# Side-chain substitutions in a minibinder against an ArsR family regulator

An exposed strand edge poses a mixed chemical problem: its backbone needs hydrogen-bond partners, while the nonpolar and charged side chains around it each need compatible neighbours. The site studied here, on an ArsR family transcriptional regulator from Thermoproteota, was of this kind, and the binder was a 92-residue miniprotein. All structures and changes in binding were computed, and none was measured.

Target sequence: MASAKKKKRTSEKEEETSNKIESKLRVLYSDKEVVVMTAPNEEELKQILLDLLSEKPMNLKELHSYLSGIASEDKIRKALSDLAEKNMVTMLEDGRYAKLG

Starting binder: SYEEKLRLAYEFAAMILKLIPKYTEDTIKELAEDVVKEFEKQGFTLLKFEDNPNPFIDVYIAVRKGNLTVNVTFAYDEEEGMIKVVVVLEFN

Predicted complex (target, then binder):
């Protein structure tokens, strides 16, 4: 569903309407060697983070490593804070974030 | 606008595609350095250059001009035996 569940590779991209977040991350150019796309907006980033955290709790550094090149640590931190305010994630005592629900 | 974003995407892709054939897995950092130089010729400023930021990416760079940040990741895809480059346009 969200692109955050995929390994990010320099050339790999994609697929489908269940990809509402991914379809809104517009691929502008794609061939075997180069892909150009736009960065996720705030809502798309939140969904990506929820998808990543659905696999296991992760700290900020781990989340950023999956999103290197897509979202800065500051944007990830802000998105996580918003999700925590909405009770969709919580921060564990060891600094990892966990999806609630 | 969409049309302006598409023009930028084709321009950046064309520039990177010209450079890729000159490099191999062992010189992927040099490819990234040359991509930085090409962006700098266009008035971009280097914000970040990270070597091996995670197991799947060999180099990450970010460059900026005005309100546009261009994030570029470089990786060698062992299954396909080629360098792959992802460009993410970020408008602030």
């Amino acid at each position: 569903m969200a692109s955050a569940k995929k390994k990010k590779r320099t050339s790999e991209k994609e697929e489908e309407t269940s990809n509402k977040i991914e379809s809104k991350l517009r691929v502008l150019y794609s061939d075997k060697e180069v892909v150009v796309m736009t960065a996720p907006n705030e809502e798309e980033l939140k969904q990506i983070l929820l998808d990543l955290l659905s696999e296991k709790p992760m700290n900020l550094k781990e989340l950023h490593s999956y999103l290197s090149g897509i979202a800065s640590e500051d944007k990830i931190r802000k998105a996580l804070s918003d999700l925590a305010e909405k009770n969709m994630v919580t921060m564990l005592e060891d600094g990892r974030y966990a999806k609630l629900g | 606008s969409y049309e302006e974003k598409l023009r930028l995407a084709y321009e950046f892709a064309a520039m990177i595609l010209k450079l890729i054939p000159k490099y191999t897995e062992d010189t992927i950092k040099e490819l990234a350095e040359d991509v930085v130089k090409e962006f700098e010729k266009q008035g971009f400023t280097l914000l970040k250059f990270e070597d091996n930021p995670n197991p799947f990416i060999d180099v990450y760079i970010a460059v900026r001009k005005g309100n546009l940040t261009v994030n570029v990741t470089f990786a060698y895809d062992e299954e396909e035996g080629m360098i792959k480059v992802v460009v993410v346009l970020e408008f602030n």

In the starting model, binder strand 4 paired with the target backbone from Glu33 to Ala39. Binder helix 1 lay across target Leu28, Tyr29, Val34 and Val36, while a binder loop and strands 2 and 3 approached target Ser65 and Gly69. Each trial was built on the current lead, initially the starting binder, and compared with it. All substitutions were in the binder.

## Trial 1: Lys84Tyr

Lys84Tyr, in strand 4, was predicted to boost binding and was carried forward. The lysine had only grazed target Lys32 and Glu33, whereas the tyrosine rested against both and reached Val35. The ring probably covered this surface better while removing a positive charge near target Lys32.

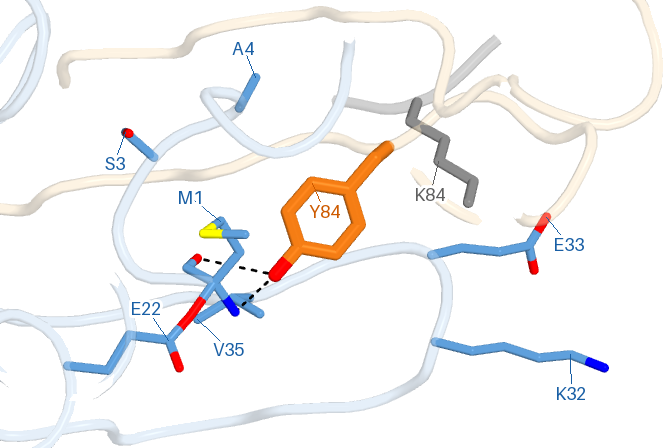
Lys84Tyr near target Lys32, Glu33 and Val35, with the old side chain gray, the new one orange and target residues blue. Dashes in these pictures mark polar contacts in a single prediction; the text follows the consensus of the predictions, so the two can differ.

## Trial 2: Ala9Glu, Asp58Glu, Tyr76Phe

Together, Ala9Glu, Asp58Glu and Tyr76Phe ranked worse. The pose shifted, and helix residue 9 left target Leu28 and Val36 to hydrogen-bond with Thr38. Binder residue 58 lost its salt bridge to target Lys7, and residue 76 its faint contact there. New contacts from binder Pro55 and Phe56 evidently did not compensate, although no single substitution could be blamed.

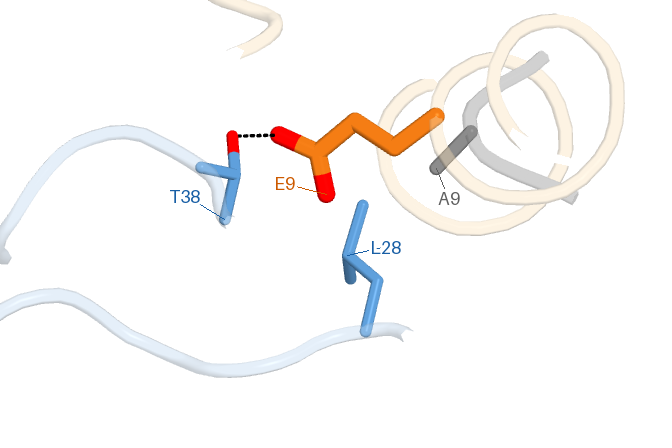
Ala9Glu with target Leu28 and Thr38, the old binder overlaid on the new pose.

## Trial 3: Glu90Arg

Glu90Arg, in strand 4, was predicted to destabilize the complex severely. The glutamate had touched target Ala39 and formed a salt bridge with target Lys75; with arginine, the binder could not be placed reliably. Reversing the charge plausibly turned attraction into repulsion.

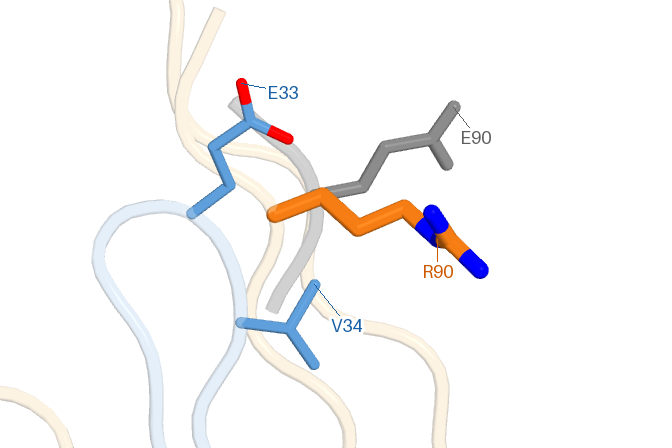
Glu90Arg with target Glu33 and Val34, the old binder overlaid on the new pose.

## Trial 4: Ala9Tyr, Tyr10Leu, Ile20Met

The helix 1 substitutions Ala9Tyr, Tyr10Leu and Ile20Met ranked far worse. Binder Ala9 had met target Leu28 and Val36, Tyr10 had met target Tyr29, and Ile20 target Glu33. The variant had no dependable binding geometry, so crowding at position 9 and lost aromatic contact at position 10 remained only possibilities.

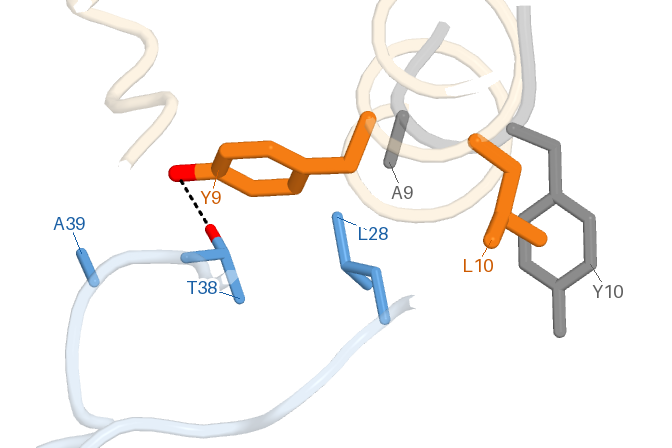
Ala9Tyr and Tyr10Leu with target Leu28, Thr38 and Ala39, the old binder overlaid on the new pose.

## Trial 5: Phe56Asp

The loop substitution Phe56Asp was predicted to diminish binding. Both side chains lay against target Lys5, but the aspartate gained no salt bridge, and binder Val88 lost contact with target Ile70. The ring may have helped seat this side of the binder.

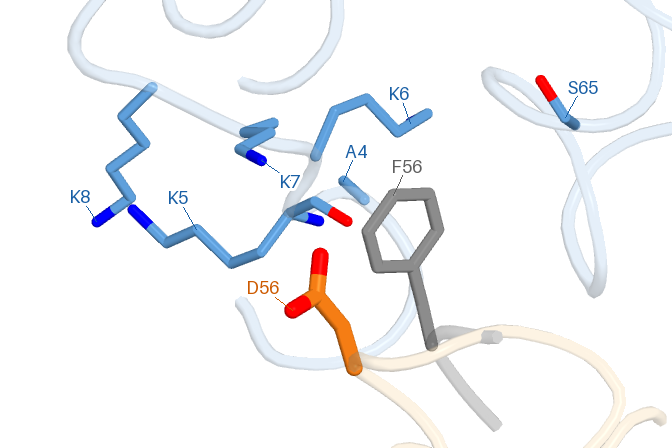
Phe56Asp with target Lys5, Lys7 and Ser65.

## Trial 6: Ala13Leu

With Ala13Leu, in helix 1, the design ranked worse. Leucine kept the alanine's contact with target Tyr29 and added Val36, while binder Phe56 and Val86 also gained contacts. However, binder Leu17 separated from target Val34, suggesting that the extra bulk disturbed the fit one turn along the helix.

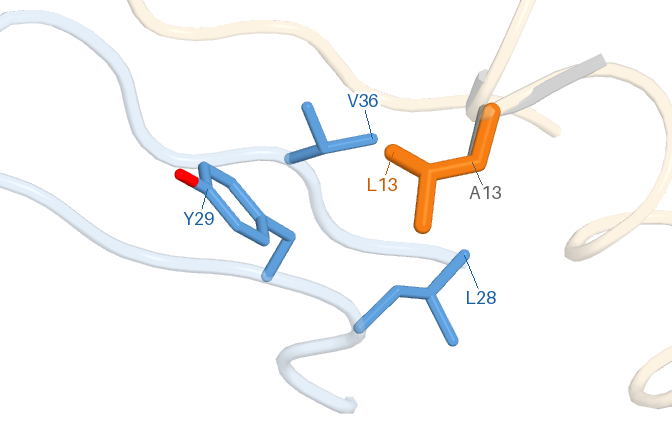
Ala13Leu with target Leu28, Tyr29 and Val36, the old binder overlaid on the new pose.

## Trial 7: Thr73Gln

Thr73Gln, in strand 3, was predicted to destabilize the complex. Both residues merely brushed target Ser68 and Gly69, so the contacts did not explain the result. Threonine's preference for strands may have mattered.

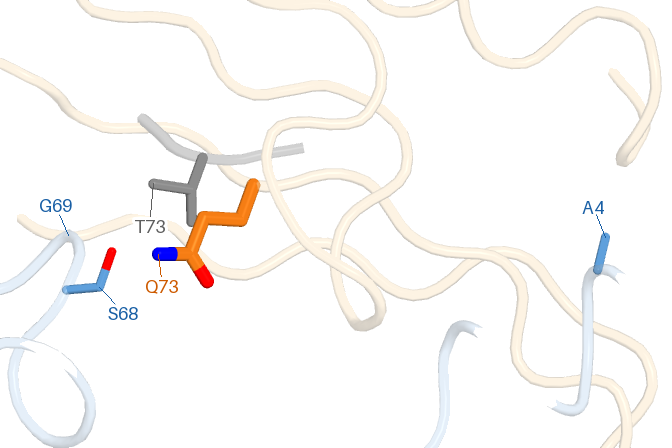
Thr73Gln near target Ser68 and Gly69.

## Trial 8: Ile16Lys

Predicted binding diminished with Ile16Lys, in helix 1. Isoleucine had sat against target Val34, which lysine hardly reached, and binder Leu17 lost its contacts with target Tyr29 and Val34. A flexible, charged side chain was probably a poor cover for this nonpolar spot.

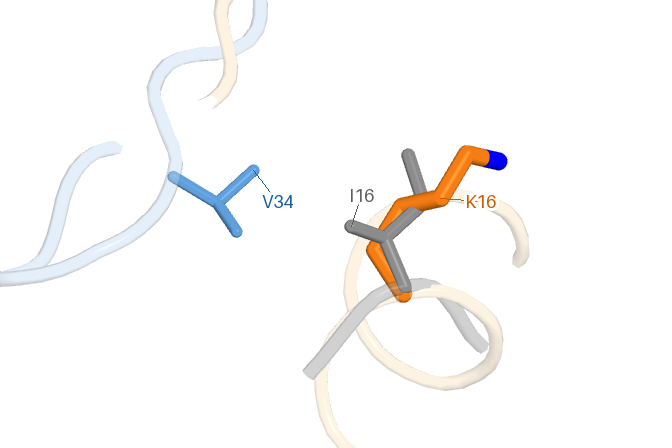
Ile16Lys beside target Val34.

## Trial 9: Leu17Lys, Tyr60Leu, Val86Arg

Leu17Lys, Tyr60Leu and Val86Arg were predicted to boost binding greatly, and all three joined Tyr84 in the current lead. In helix 1, Leu17 had lain against target Tyr29, Glu33 and Val34; lysine kept the Val34 contact and formed salt bridges with target Asp31 and Glu33. In strand 4, Val86 had made only glancing contacts. Arginine extended along target Val35, Met37 and Ile70, formed a salt bridge with Glu22 and hydrogen-bonded to the Ser68 backbone.

In strand 2, Leu60 loosened the tyrosine's contact with target Gly69, while binder Phe56 and Ile57 gained target Tyr66 and Ser68, respectively. Long basic side chains seemed suited to crossing nonpolar surface toward acidic partners, but the individual contributions were not isolated.

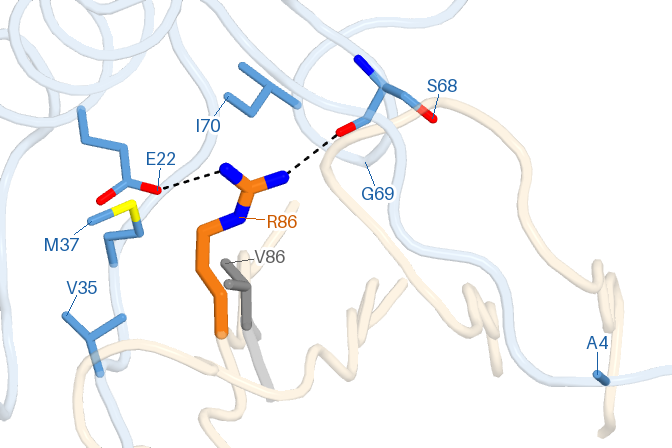
Val86Arg among target Glu22, Val35, Met37, Ser68 and Ile70.

## Trial 10: Asn54Thr, Ala75Val, Tyr84Lys

Asn54Thr, Ala75Val and Tyr84Lys left the ranking essentially unchanged and were not kept. Loop residue 54 lost its hydrogen bond to the target Ser65 backbone, Val75 came just within reach of target Arg9, and Lys84 gave up the tyrosine's close contacts. Tyr84 perhaps mattered less in this background, or the other substitutions offset its loss.

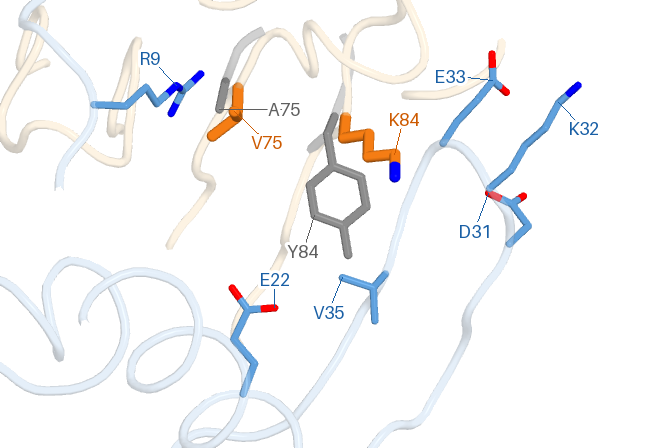
Tyr84Lys and Ala75Val with target Arg9, Lys32, Glu33 and Val35.

## Trial 11: Asn92Trp

Asn92Trp, at the binder's C terminus, was predicted neither to boost nor to diminish binding appreciably, and the current lead stood. Tryptophan leaned on target Lys75, which asparagine had only skimmed. That gain was possibly cancelled as binder Arg86 lost its bridge to target Glu22 and binder Phe56 traded target Thr10 and Tyr66 for Glu15.

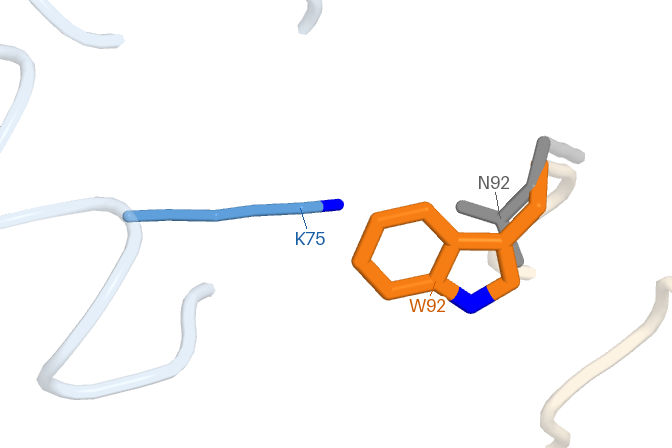
Asn92Trp beside target Lys75.

## Trial 12: Leu6Lys, Ala9Phe, Lys17Gly

The helix 1 combination Leu6Lys, Ala9Phe and Lys17Gly ranked worse. Phenylalanine retained the alanine's partners, but binder residues 5 and 6 came away from target Leu28. Glycine removed the salt bridges to target Asp31 and Glu33 and may also have weakened the helix. Any of these changes could have contributed.

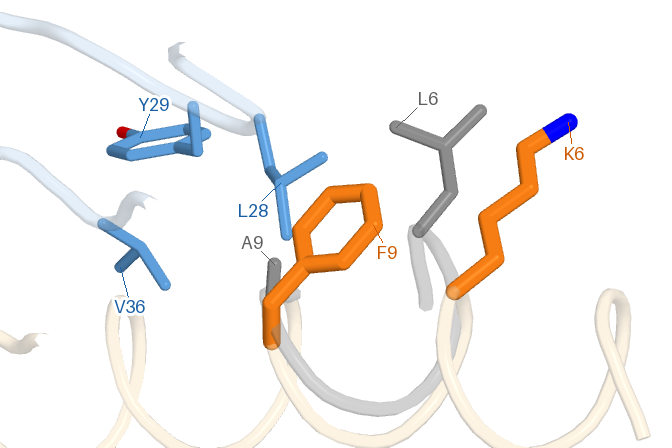
Ala9Phe and Leu6Lys with target Leu28, Tyr29 and Val36.

## Trial 13: Asn54Ser, Phe56Asp, Tyr84Lys

Predicted stability held about level with Asn54Ser, Phe56Asp and Tyr84Lys, which were not adopted. Ser54 touched target Ser65 without the former hydrogen bond, Asp56 lost the ring's close fit against target Thr10 and Tyr66, and Lys84 retained only target Lys32. The contacts did not explain why Phe56Asp was tolerated here, unlike in trial 5.

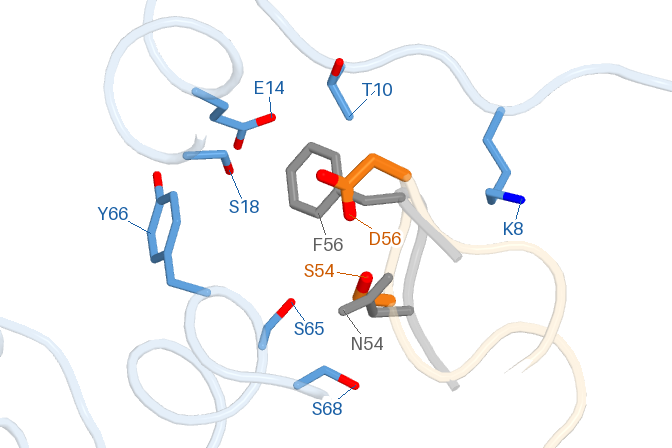
Phe56Asp and Asn54Ser with target Thr10, Ser65 and Tyr66.

## Trial 14: Lys5Arg

Lys5Arg, in helix 1, ranked alongside the current lead without replacing it. Arginine, like lysine, rested on target Leu28 and held a positive charge near target Arg26, so the local chemistry was much the same.

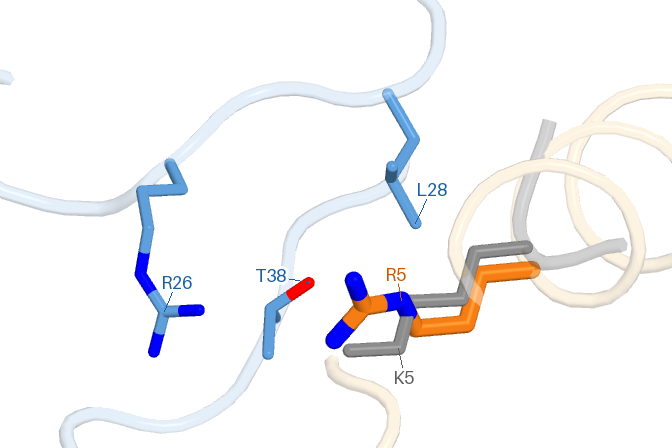
Lys5Arg near target Arg26 and Leu28.

## Trial 15: Ala9Trp, Glu78Tyr, Leu89Phe

A large destabilization was predicted for Ala9Trp, Glu78Tyr and Leu89Phe. Trp9 added target Tyr29 to the alanine's contacts, and loop residue 78 newly reached target Ala4 and Lys7. However, binder Lys5 and Leu6 lost target Leu28, and Phe89 kept its backbone pairing but lost target Val36. Positions 9 and 89 had both faced that valine, so enlarging them together may have overcrowded it.

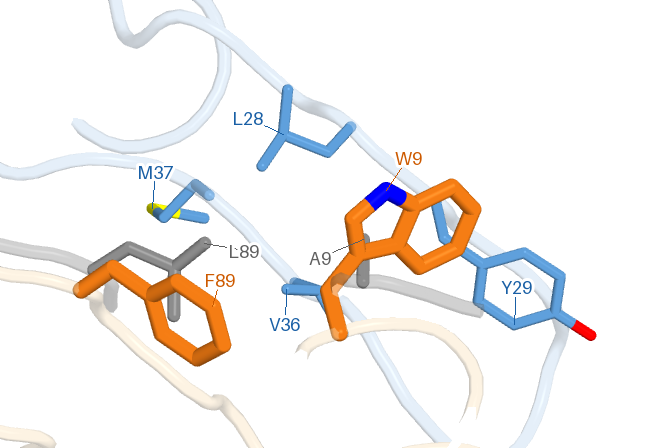
Leu89Phe and Ala9Trp with target Leu28, Tyr29, Val36 and Met37.

## Trial 16: Leu60Pro

Leu60Pro was predicted to diminish binding. The leucine's light contact with target Ser68 and Gly69 vanished, and binder Phe56 and Ile57 lost their hold on target Thr10, Tyr66 and Ser68. Proline, with its constrained backbone and missing amide hydrogen, probably distorted strand 2 and the preceding loop.

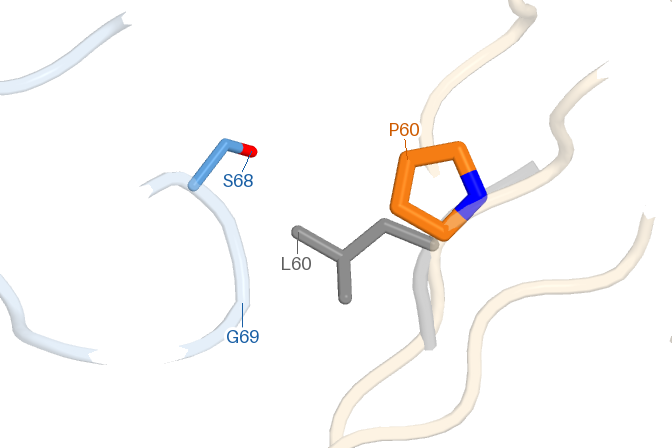
Leu60Pro near target Ser68 and Gly69.

## Trial 17: Leu6Val, Lys17Arg, Tyr76Met

Leu6Val, Lys17Arg and Tyr76Met made little difference to predicted binding and were set aside. The shorter Val6 drew back from target Leu28, and residue 76 stayed peripheral. Binder Ile16 and Asn54 lost contacts, while Tyr84 gained a hydrogen bond to target Glu22. Arg17 preserved the bridges to target Asp31 and Glu33, suggesting that either basic residue could serve.

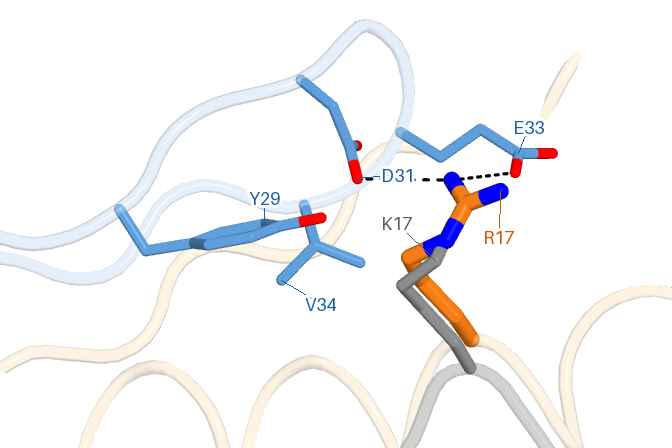
Lys17Arg with target Asp31, Glu33 and Val34.

## Trial 18: Val72Ile, Tyr84Lys, Arg86Lys

The variant carrying Val72Ile, Tyr84Lys and Arg86Lys ranked about the same, leaving the current lead in place. Residue 72 remained outside the interface, and Lys84 kept only target Lys32. Lys86 lost the arginine's other contacts but still bridged to target Glu22, which hinted that a positive charge could suffice there.

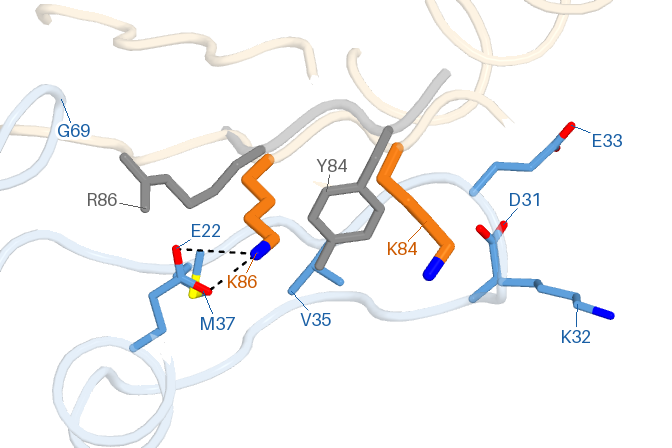
Arg86Lys and Tyr84Lys with target Glu22, Lys32, Val35 and Met37.

## Trial 19: Pro53Val, Phe56Glu, Leu60Tyr

Pro53Val, Phe56Glu and Leu60Tyr were predicted to destabilize the complex. Residue 53 still only grazed target Ser68, and Tyr60 regained target Gly69, but Glu56 held no lasting contact where the ring had met target Thr10 and Tyr66. Losing that ring or the proline's rigidity might have unsettled the loop.

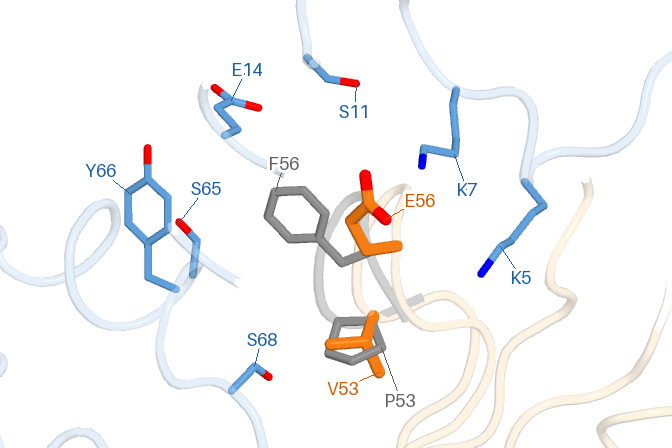
Phe56Glu and Pro53Val with target Ser65, Tyr66 and Ser68.

## The final design and what the predictions favored

The best design came from trial 9. It carried Leu17Lys, Tyr60Leu, Lys84Tyr and Val86Arg, ranked far better than the start and had a confidently predicted interface.

Final binder: SYEEKLRLAYEFAAMIKKLIPKYTEDTIKELAEDVVKEFEKQGFTLLKFEDNPNPFIDVLIAVRKGNLTVNVTFAYDEEEGMIYVRVVLEFN

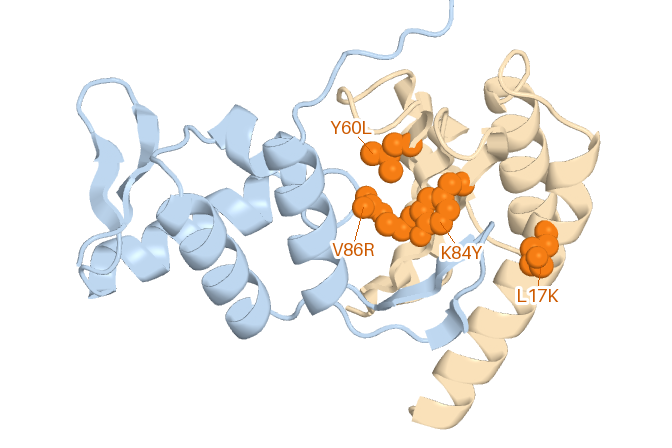
The final complex, with the target pale blue, the binder pale orange and side chains that differ from the start as orange spheres.

The predictions favored a binder that paired with the target strand through the backbones of Val85, Val87 and Leu89 and covered the adjacent nonpolar patch with helix 1. That helix fitted best with alanine at 9 and 13 and nonpolar bulk at 6, 10 and 16, although only 13 and 16 were tested alone.

Around this core, the models favored complementary charges: a long basic residue at 17 for target Asp31 and Glu33, another at 86 for target Glu22, and glutamate at 90 for target Lys75. Aromatic residues at 56 and 84 were preferred in single substitutions but proved replaceable in some later combinations.

The changes to avoid were a positive charge at 90 or 16, added bulk in the close fit around target Val36, proline at 60 and glutamine at 73. Extra contacts generally brought no predicted benefit when they displaced existing ones.